The target is adenylyl-sulfate kinase from a Verrucomicrobiota bacterium.

Target sequence: MPIECACGPVDQPENLRTMIYWFTGQPGSGKTTLALALKAVLQKAGHPVVHLDGEFLRGLMANRDFSEAGRTRNVKAGQQLAAKLHAEGIVVVASFVSPYRDLREEFKAKGNVVEIYVHTTELRGREAHFAADFEPPQKDFLDIDTTRASVEACLQQILQAKPVFPVRGVAELVEPIPRLKPKSL

Starting minibinder sequence: MRNLEVILAVVFVIFVFLPEEEGKKVTKEQVRKAVAYFSKQDGEPFSDEEEEIIEDFIEYLVVFLNQ

Backbone model:
């Protein structure tokens, strides 16, 4: 077992705290499968984590507009919700097509975001739903190719780049849900 | 109850901070859908007591948000 770290003012980088893991990629890329796999690892490590999916949010907002305006509205809502959940001490794993590079870059600039670009050259039957105007990331992202790759192999690439530590290892500095309490009913 | 508390807190945050597009009222059906979504992620069925807590929460949140 690893030796407990000595505590200091800001002892650990943000990769030892709650983060927003933003999975972006075309439909059928494997982004949702990998987001759920990462969520399972984070939960096993003791983190409070939720999966925020683009299609779930579209259903909640009754937004079936796939033009640039409709996609922007959905992505911005997802980004805002992820930021609010993160501020409450919740790890967010998000899976969105999220095709517009400028929106992803603005979001990352606010901090605490890990962008994970998931893509494949395999034909998985979702090509009719592709965002034709998808803009792949150019910097500050994890590049995950799921072509003929197992979920486990892709997940290990993510974990090697962004290690996850058990809450117990830094529990004194991180409160899983310290400020999230229900309002009195 | 531990998983339920987290689910309800997440649903509360989502609806309080969901960007308001039209000034439309939140419905019980929308809140119930969100609770179901996050409940599936945890995989455990709720007890009868927990179901009562969920229904009370849904009614409270809808009233709170639509006032």

All structures and binding effects here were computed rather than measured, so they may be mistaken.

## Trial 1: Val6Ile and Phe38Lys

The starting design, the first template, received Val6Ile and Phe38Lys. Val6, in the binder's first helix, had no steady target contact, while Phe38, in the second, packed against the target's Val50 and Phe56.

The pair was predicted to diminish binding sharply and was discarded. No reliable bound arrangement emerged. A charged lysine on a hydrophobic patch is the likelier culprit, though neither mutation was tested alone.

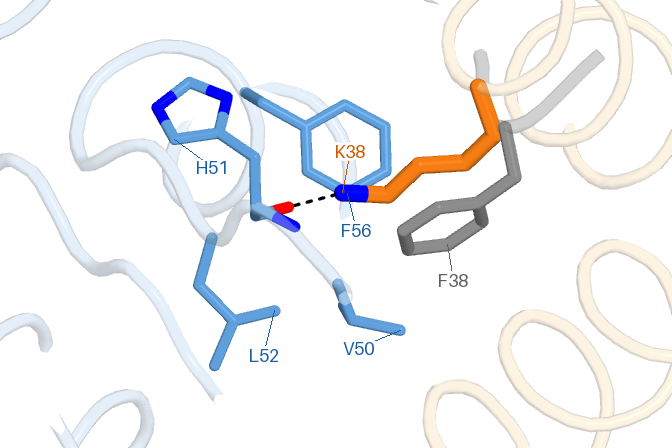
Phe38Lys near the target's Val50, His51, Leu52 and Phe56, with the old side chain gray, the new one orange and target residues blue. Here and below, any dashes link polar atoms that lie close in one sampled model; the text follows the consensus of the predictions, so the two can differ.

## Trial 2: Leu18Val

Leu18, in the loop after the binder's first helix, rested on the target's Leu60 and Met61. Leu18Val shortened it.

This was predicted to diminish binding, so leucine stayed. Valine kept the target's Met61 and picked up Ala77 and Leu81, but lost Leu60. Leucine's reach may matter more than those new contacts.

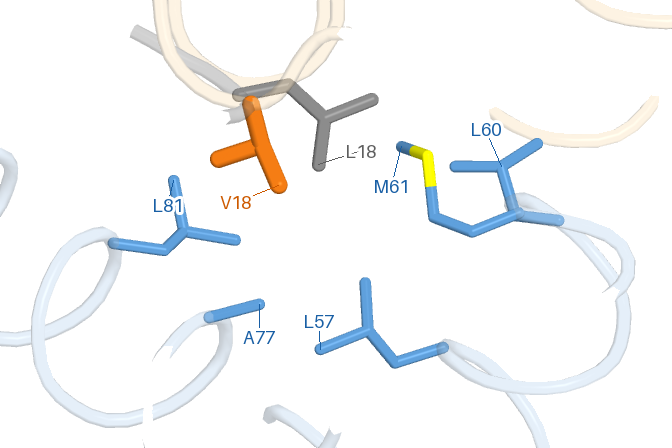
Leu18Val beside the target's Leu57, Leu60, Met61, Ala77 and Leu81.

## Trial 3: Val10Tyr and Phe38Met

Val10Tyr enlarged a first-helix residue lying against the target's Val50 and Leu85. Phe38Met replaced the ring that touched its Val50 and Phe56.

Predicted binding diminished greatly, and both were dropped. Tyr10 kept valine's partners, but Met38 lost the target's Phe56. The binder shifted, and its Tyr37 gave up a hydrogen bond to the target's His51 backbone. Crowding at position 10, the missing ring at 38, or both could be responsible.

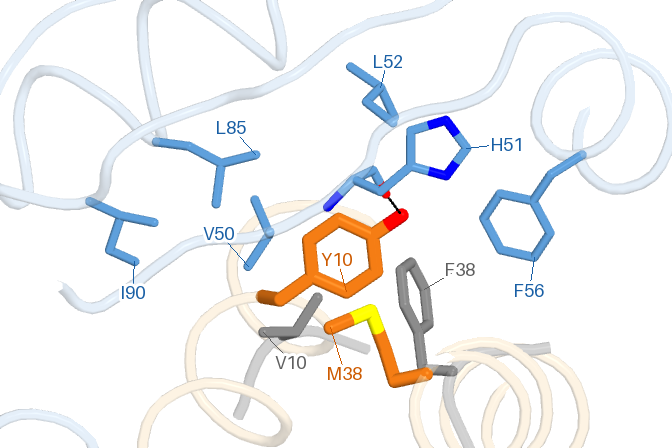
Val10Tyr and Phe38Met with the target's Val50, His51, Leu52, Phe56, Leu85 and Ile90.

## Trial 4: Phe12Glu and Phe15Tyr

Phe12Glu and Phe15Tyr both fell in the first helix. Phe12 had no lasting target contact, and Phe15 leaned on the target's Leu60.

The combination was predicted to diminish binding severely and was rejected. The binder docked differently, with Glu12 forming a salt bridge to the target's Lys84 and Tyr15 meeting its Leu180 and the backbone of Lys181. These new contacts apparently could not replace the original fit.

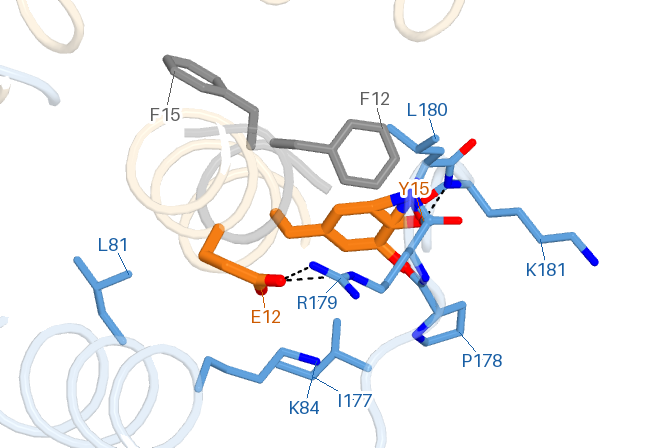
Phe15Tyr and Phe12Glu, with the old binder laid onto the new pose, near the target's Leu81, Lys84 and Ile177 through Lys181.

## Trial 5: Ala9Ser and Glu21Asp

Ala9Ser changed a first-helix residue without a steady partner. Glu21Asp shortened a loop residue that only grazed the target's Met61 and Arg73.

Binding was predicted to stay about the same, and the template stood. Neither new side chain held a target contact, suggesting that these small changes fell outside the important surface.

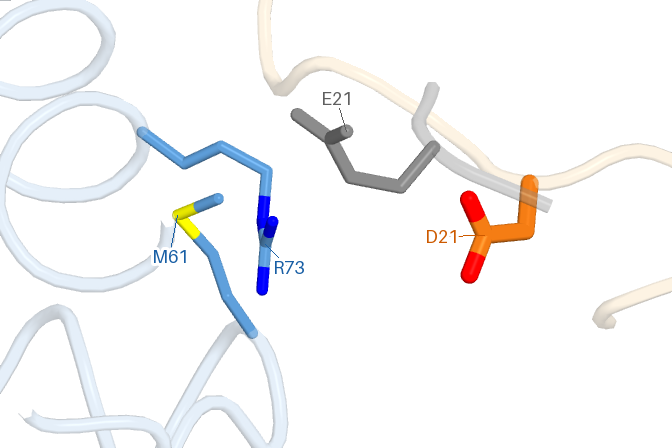
Glu21Asp near the target's Met61 and Arg73.

## Trial 6: Phe17Leu and Glu21Lys

Phe17Leu removed a first-helix ring that lay against the target's Lys84. Glu21Lys reversed the charge that brushed its Met61 and Arg73.

Together they were predicted to diminish binding, and neither was kept. The binder moved, Leu17 touched the target's Leu81 and Lys84, and Lys21 found no partner. A flat ring may cover lysine's hydrocarbon stem better, although a positive charge near the target's Arg73 could also have hurt.

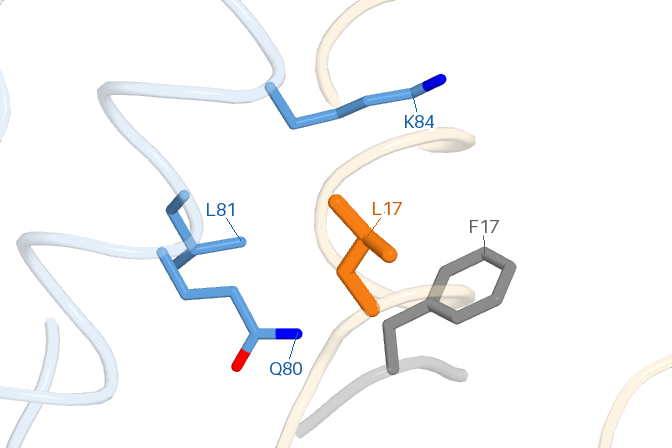
Phe17Leu beside the target's Gln80, Leu81 and Lys84.

## Trial 7: Leu18Ile

Leu18Ile kept the size of the loop residue on the target's Leu60 and Met61 but moved its branch point.

The swap was predicted to diminish binding and was set aside. Isoleucine touched the target's Met61 and Leu81 and, like valine, lost Leu60. Both replacements branch next to the backbone, so shape probably matters here as well as hydrophobicity.

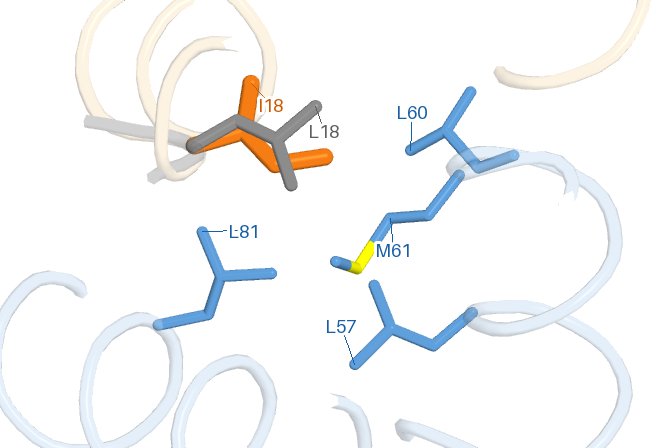
Leu18Ile among the target's Leu57, Leu60, Met61 and Leu81.

## Trial 8: Ala34Phe

Ala34, in the second helix, made only glancing contact with the target's Phe56. Ala34Phe put a large ring there.

Predicted binding diminished steeply, so alanine remained. Phe34 reached the target's Leu60, but the binder shifted: Phe15 lost that same leucine, Leu18 lost the target's Met61, and Tyr37 lost its bond to the target's His51 backbone. The ring seems to have wedged into a space too small for it.

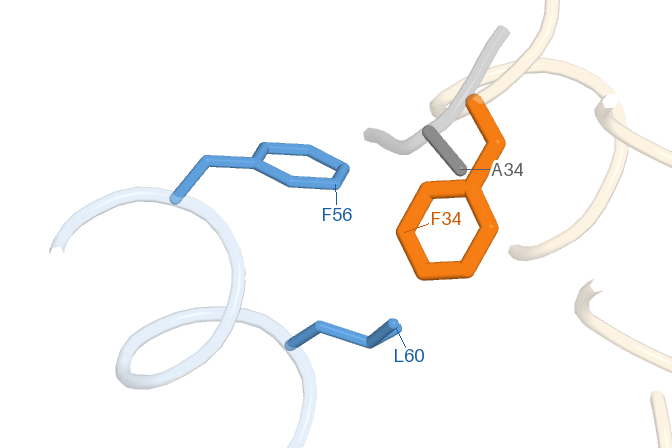
Ala34Phe next to the target's Phe56 and Leu60.

## Trial 9: Phe17Tyr and Lys24Met

Phe17Tyr added a hydroxyl to the ring on the target's Lys84. Lys24Met altered a loop residue with no regular target contact.

The pair was predicted to boost binding and became the new template. The binder shifted, with Tyr17 still on the target's Lys84 and Met24 still without a partner. Tyrosine may suit a spot beside a charged residue, but the contacts do not explain the gain or show which mutation produced it.

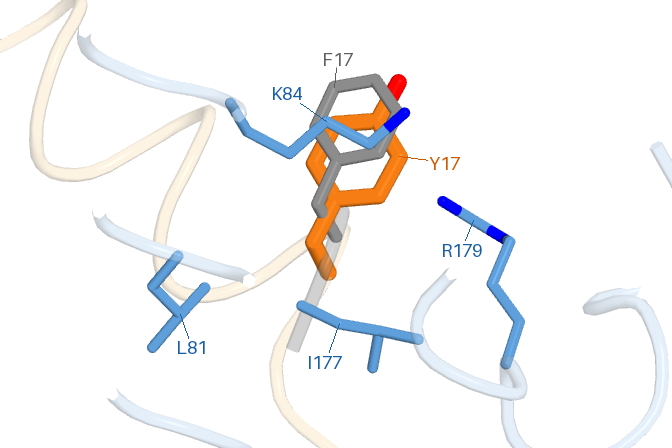
Phe17Tyr with the target's Leu81, Lys84, Ile177 and Arg179.

## Trial 10: Ile14Trp and Leu65Trp

Ile14Trp replaced a first-helix residue nestled against the target's Leu81. Leu65Trp changed a third-helix residue with no steady target contact.

These were predicted to diminish binding drastically, and both were abandoned. The variant had no dependable bound position. Tryptophan was probably too bulky for position 14, though Trp65 might instead have disturbed the binder's fold.

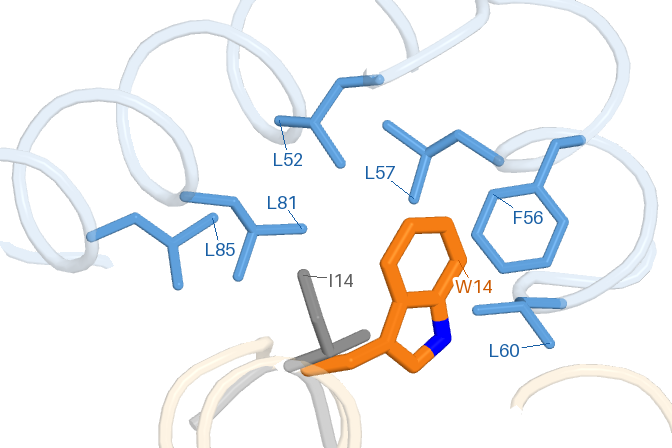
Ile14Trp, with the variant laid onto the earlier design's pose, among the target's Leu52, Phe56, Leu57, Leu60, Leu81 and Leu85.

## Trial 11: Val16Glu and Phe38His

Val16Glu put a charge at a first-helix position that had no target partner. Phe38His placed a smaller, polar ring where phenylalanine met the target's Val50 and Phe56.

The prediction was for greatly diminished binding, leaving the template unchanged. Glu16 made no steady contact. His38 kept the target's Phe56 and hydrogen-bonded to its His51 backbone, but lost Val50. As the binder shifted, Tyr37 lost its bonds to the backbone of the target's His51 and Asp53. Trading hydrophobic packing for a polar contact may have been costly.

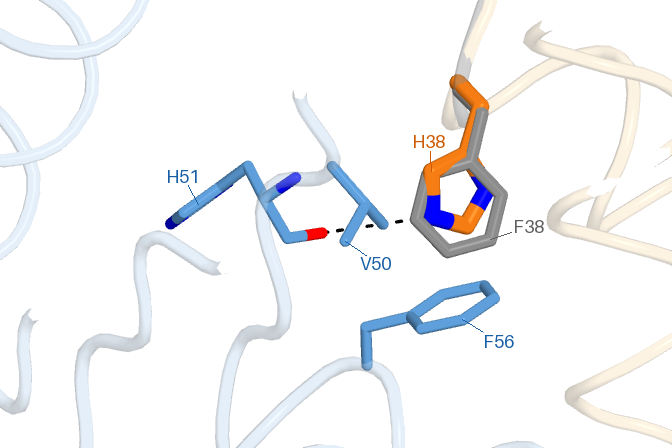
Phe38His, with the old binder laid onto the new pose, near the target's Val50, His51 and Phe56.

## Trial 12: Val10Thr and Tyr37His

Val10Thr added a hydroxyl to the residue on the target's Val50 and Leu85. Tyr37His replaced a second-helix residue that packed on the target's Phe56 and hydrogen-bonded to its His51 side chain and the backbone of His51 and Asp53.

This pairing was predicted to boost binding, and both mutations joined the template. Thr10, shaped much like valine, kept the same partners, while His37 retained only the target's Phe56. In the shifted complex, the binder's Leu18 gained the target's Leu81, and the Tyr17 backbone bonded to its Gln80. Better seating may have outweighed the lost hydrogen bonds, but neither mutation can be credited alone.

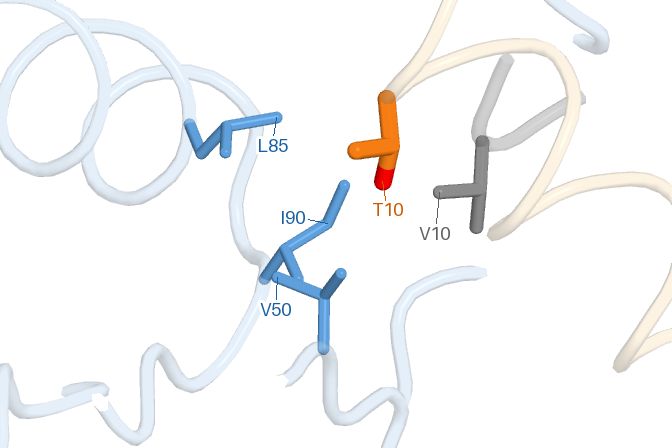
Val10Thr beside the target's Val50, Leu85 and Ile90.

## Trial 13: Phe38Tyr and Glu55Asp

Phe38Tyr added a hydroxyl to a ring that now touched the target's Val50, Leu52 and Phe56. Glu55Asp shortened a third-helix residue with no target contact.

The two were predicted to diminish binding and were not retained. The binder moved, and Tyr38 bonded to the target's His51 backbone but lost Leu52. Asp55 found no partner. As with histidine, the hydrogen bond seemed a poor exchange for nonpolar packing.

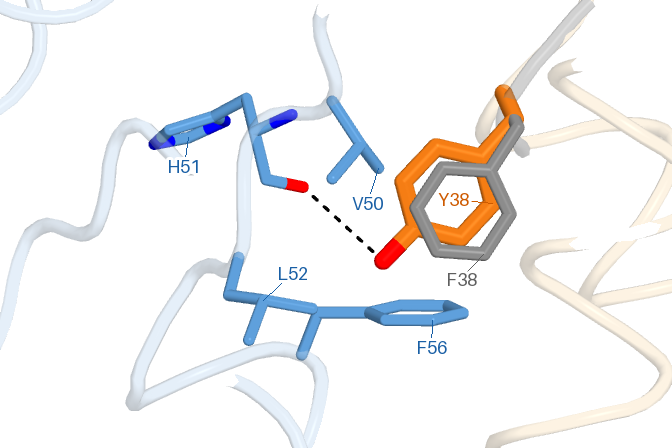
Phe38Tyr against the target's Val50, His51, Leu52 and Phe56.

## Trial 14: Gln41Glu and Ser47Thr

Gln41Glu charged a second-helix residue that hydrogen-bonded to the target's His51. Ser47Thr changed a loop residue with no steady target contact.

Predicted binding was essentially unchanged, so the template stayed. The binder shifted, and Glu41 kept the bond, touched the target's Leu36 and formed a salt bridge with its Lys39. Thr47 remained unpartnered. The cost of pulling water off the charges may have cancelled the bridge's benefit.

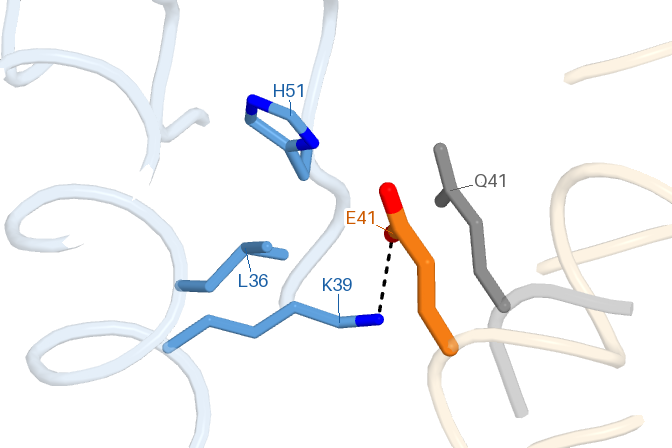
Gln41Glu near the target's Leu36, Lys39 and His51.

## Trial 15: Ala9Ile

In the current template, Ala9 just skimmed the target's Leu85 and Ile90. Ala9Ile gave it a larger hydrophobic side chain.

This single mutation was predicted to boost binding and was carried forward. Ile9 packed against the target's Glu88 and Ile90, and the binder's Ile14 gained contact with the target's Leu60. Isoleucine probably filled spare room at the interface edge, which the small serine tried earlier could not do.

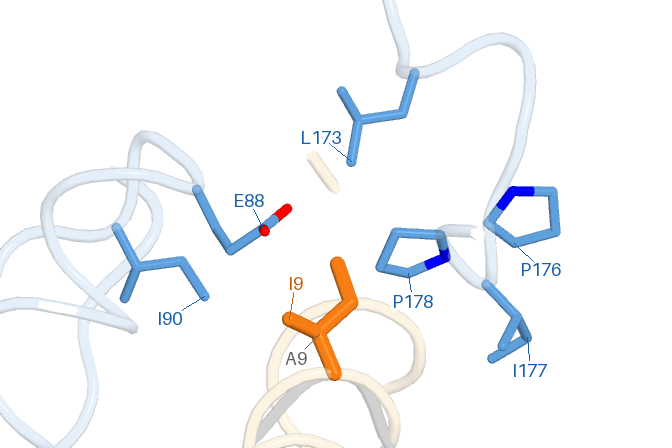
Ala9Ile with the target's Glu88, Ile90, Leu173, Pro176, Ile177 and Pro178.

## Trial 16: Lys33Glu and Ile54Ala

Lys33Glu reversed a charge in the second helix, and Ile54Ala trimmed a side chain in the third. Neither original residue had a steady target contact.

The pair was predicted to leave binding roughly as it was, and was not adopted. The replacements also stayed clear of the target, which likely explains the indifference.

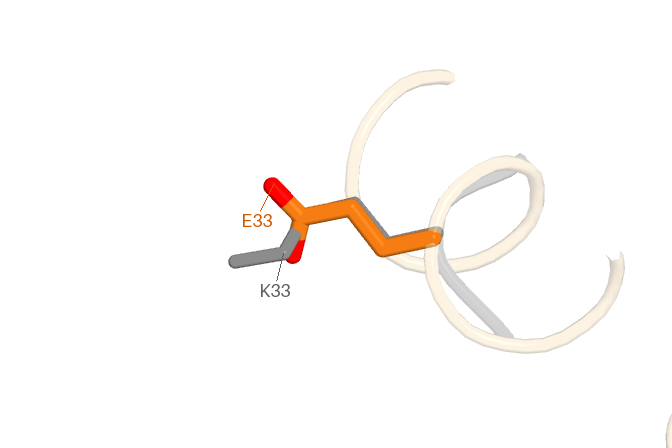
Lys33Glu, with no target residue close enough to be drawn.

## Trial 17: Val13Lys and Ile53Ala

Val13Lys replaced a first-helix residue tucked against the target's Lys84 and Leu85. Ile53Ala shortened a third-helix residue without a target partner.

Binding was predicted to diminish, and both mutations were dropped. Lys13 formed a salt bridge with the target's Glu88 but lost both of valine's contacts. The binder shifted, pulling Ile9 off the target's Glu88 and Leu18 off its Leu57. The bridge probably did not repay that packing, though Ala53 could also have loosened the binder's core.

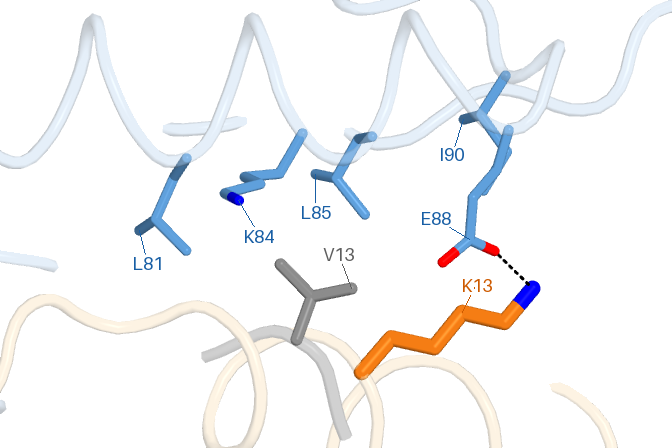
Val13Lys near the target's Leu81, Lys84, Leu85, Glu88 and Ile90.

## The best design and what the target wants

The best design came from trial 15 and carried Ala9Ile, Val10Thr, Phe17Tyr, Lys24Met and Tyr37His. Its interface was modelled with confidence, and it was predicted to bind far better than the start.

Final sequence: MRNLEVILITVFVIFVYLPEEEGMKVTKEQVRKAVAHFSKQDGEPFSDEEEEIIEDFIEYLVVFLNQ

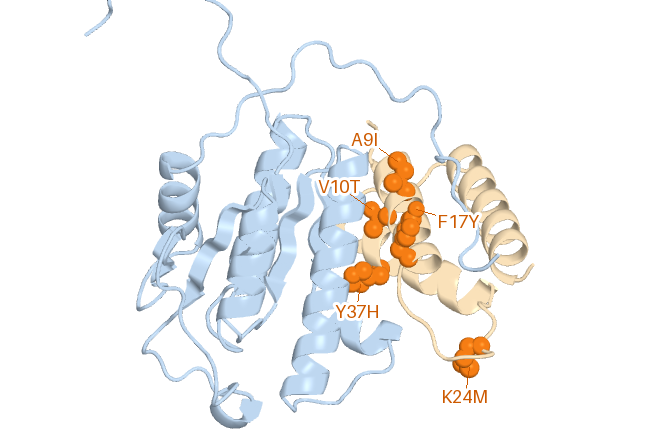
The whole final complex, with the target pale blue, the binder pale orange and side chains that differ from the start shown as orange spheres.

The predictions favor closely fitted, mostly hydrophobic side chains along the binder's first helix and the loop after it. That means isoleucine at 9 against the target's Glu88 and Ile90, and compact residues at 10 and 13 around its Leu85. The binder's Ile14 and Phe15 cover the target's Leu60, while an aromatic ring at 17 lies on its Lys84. Position 18 favors leucine, which in the best design reached the target's Leu57, Leu60, Met61 and Leu81.

On the second helix, the predictions favor a small residue at 34 and phenylalanine at 38, against the target's Val50, Leu52 and Phe56. Every variant replacing that phenylalanine fared worse, although each carried a second mutation. Histidine at 37 sufficed to pack on the target's Phe56. Polar residues fit at the rim, where the binder's Gln41 and Asp42 met the target's Lys39, Gln43 and His51.

The predictions argue against bulky rings at 34 and probably at 10 and 14, against branching next to the backbone at 18, and against giving up hydrophobic packing for a hydrogen bond or salt bridge.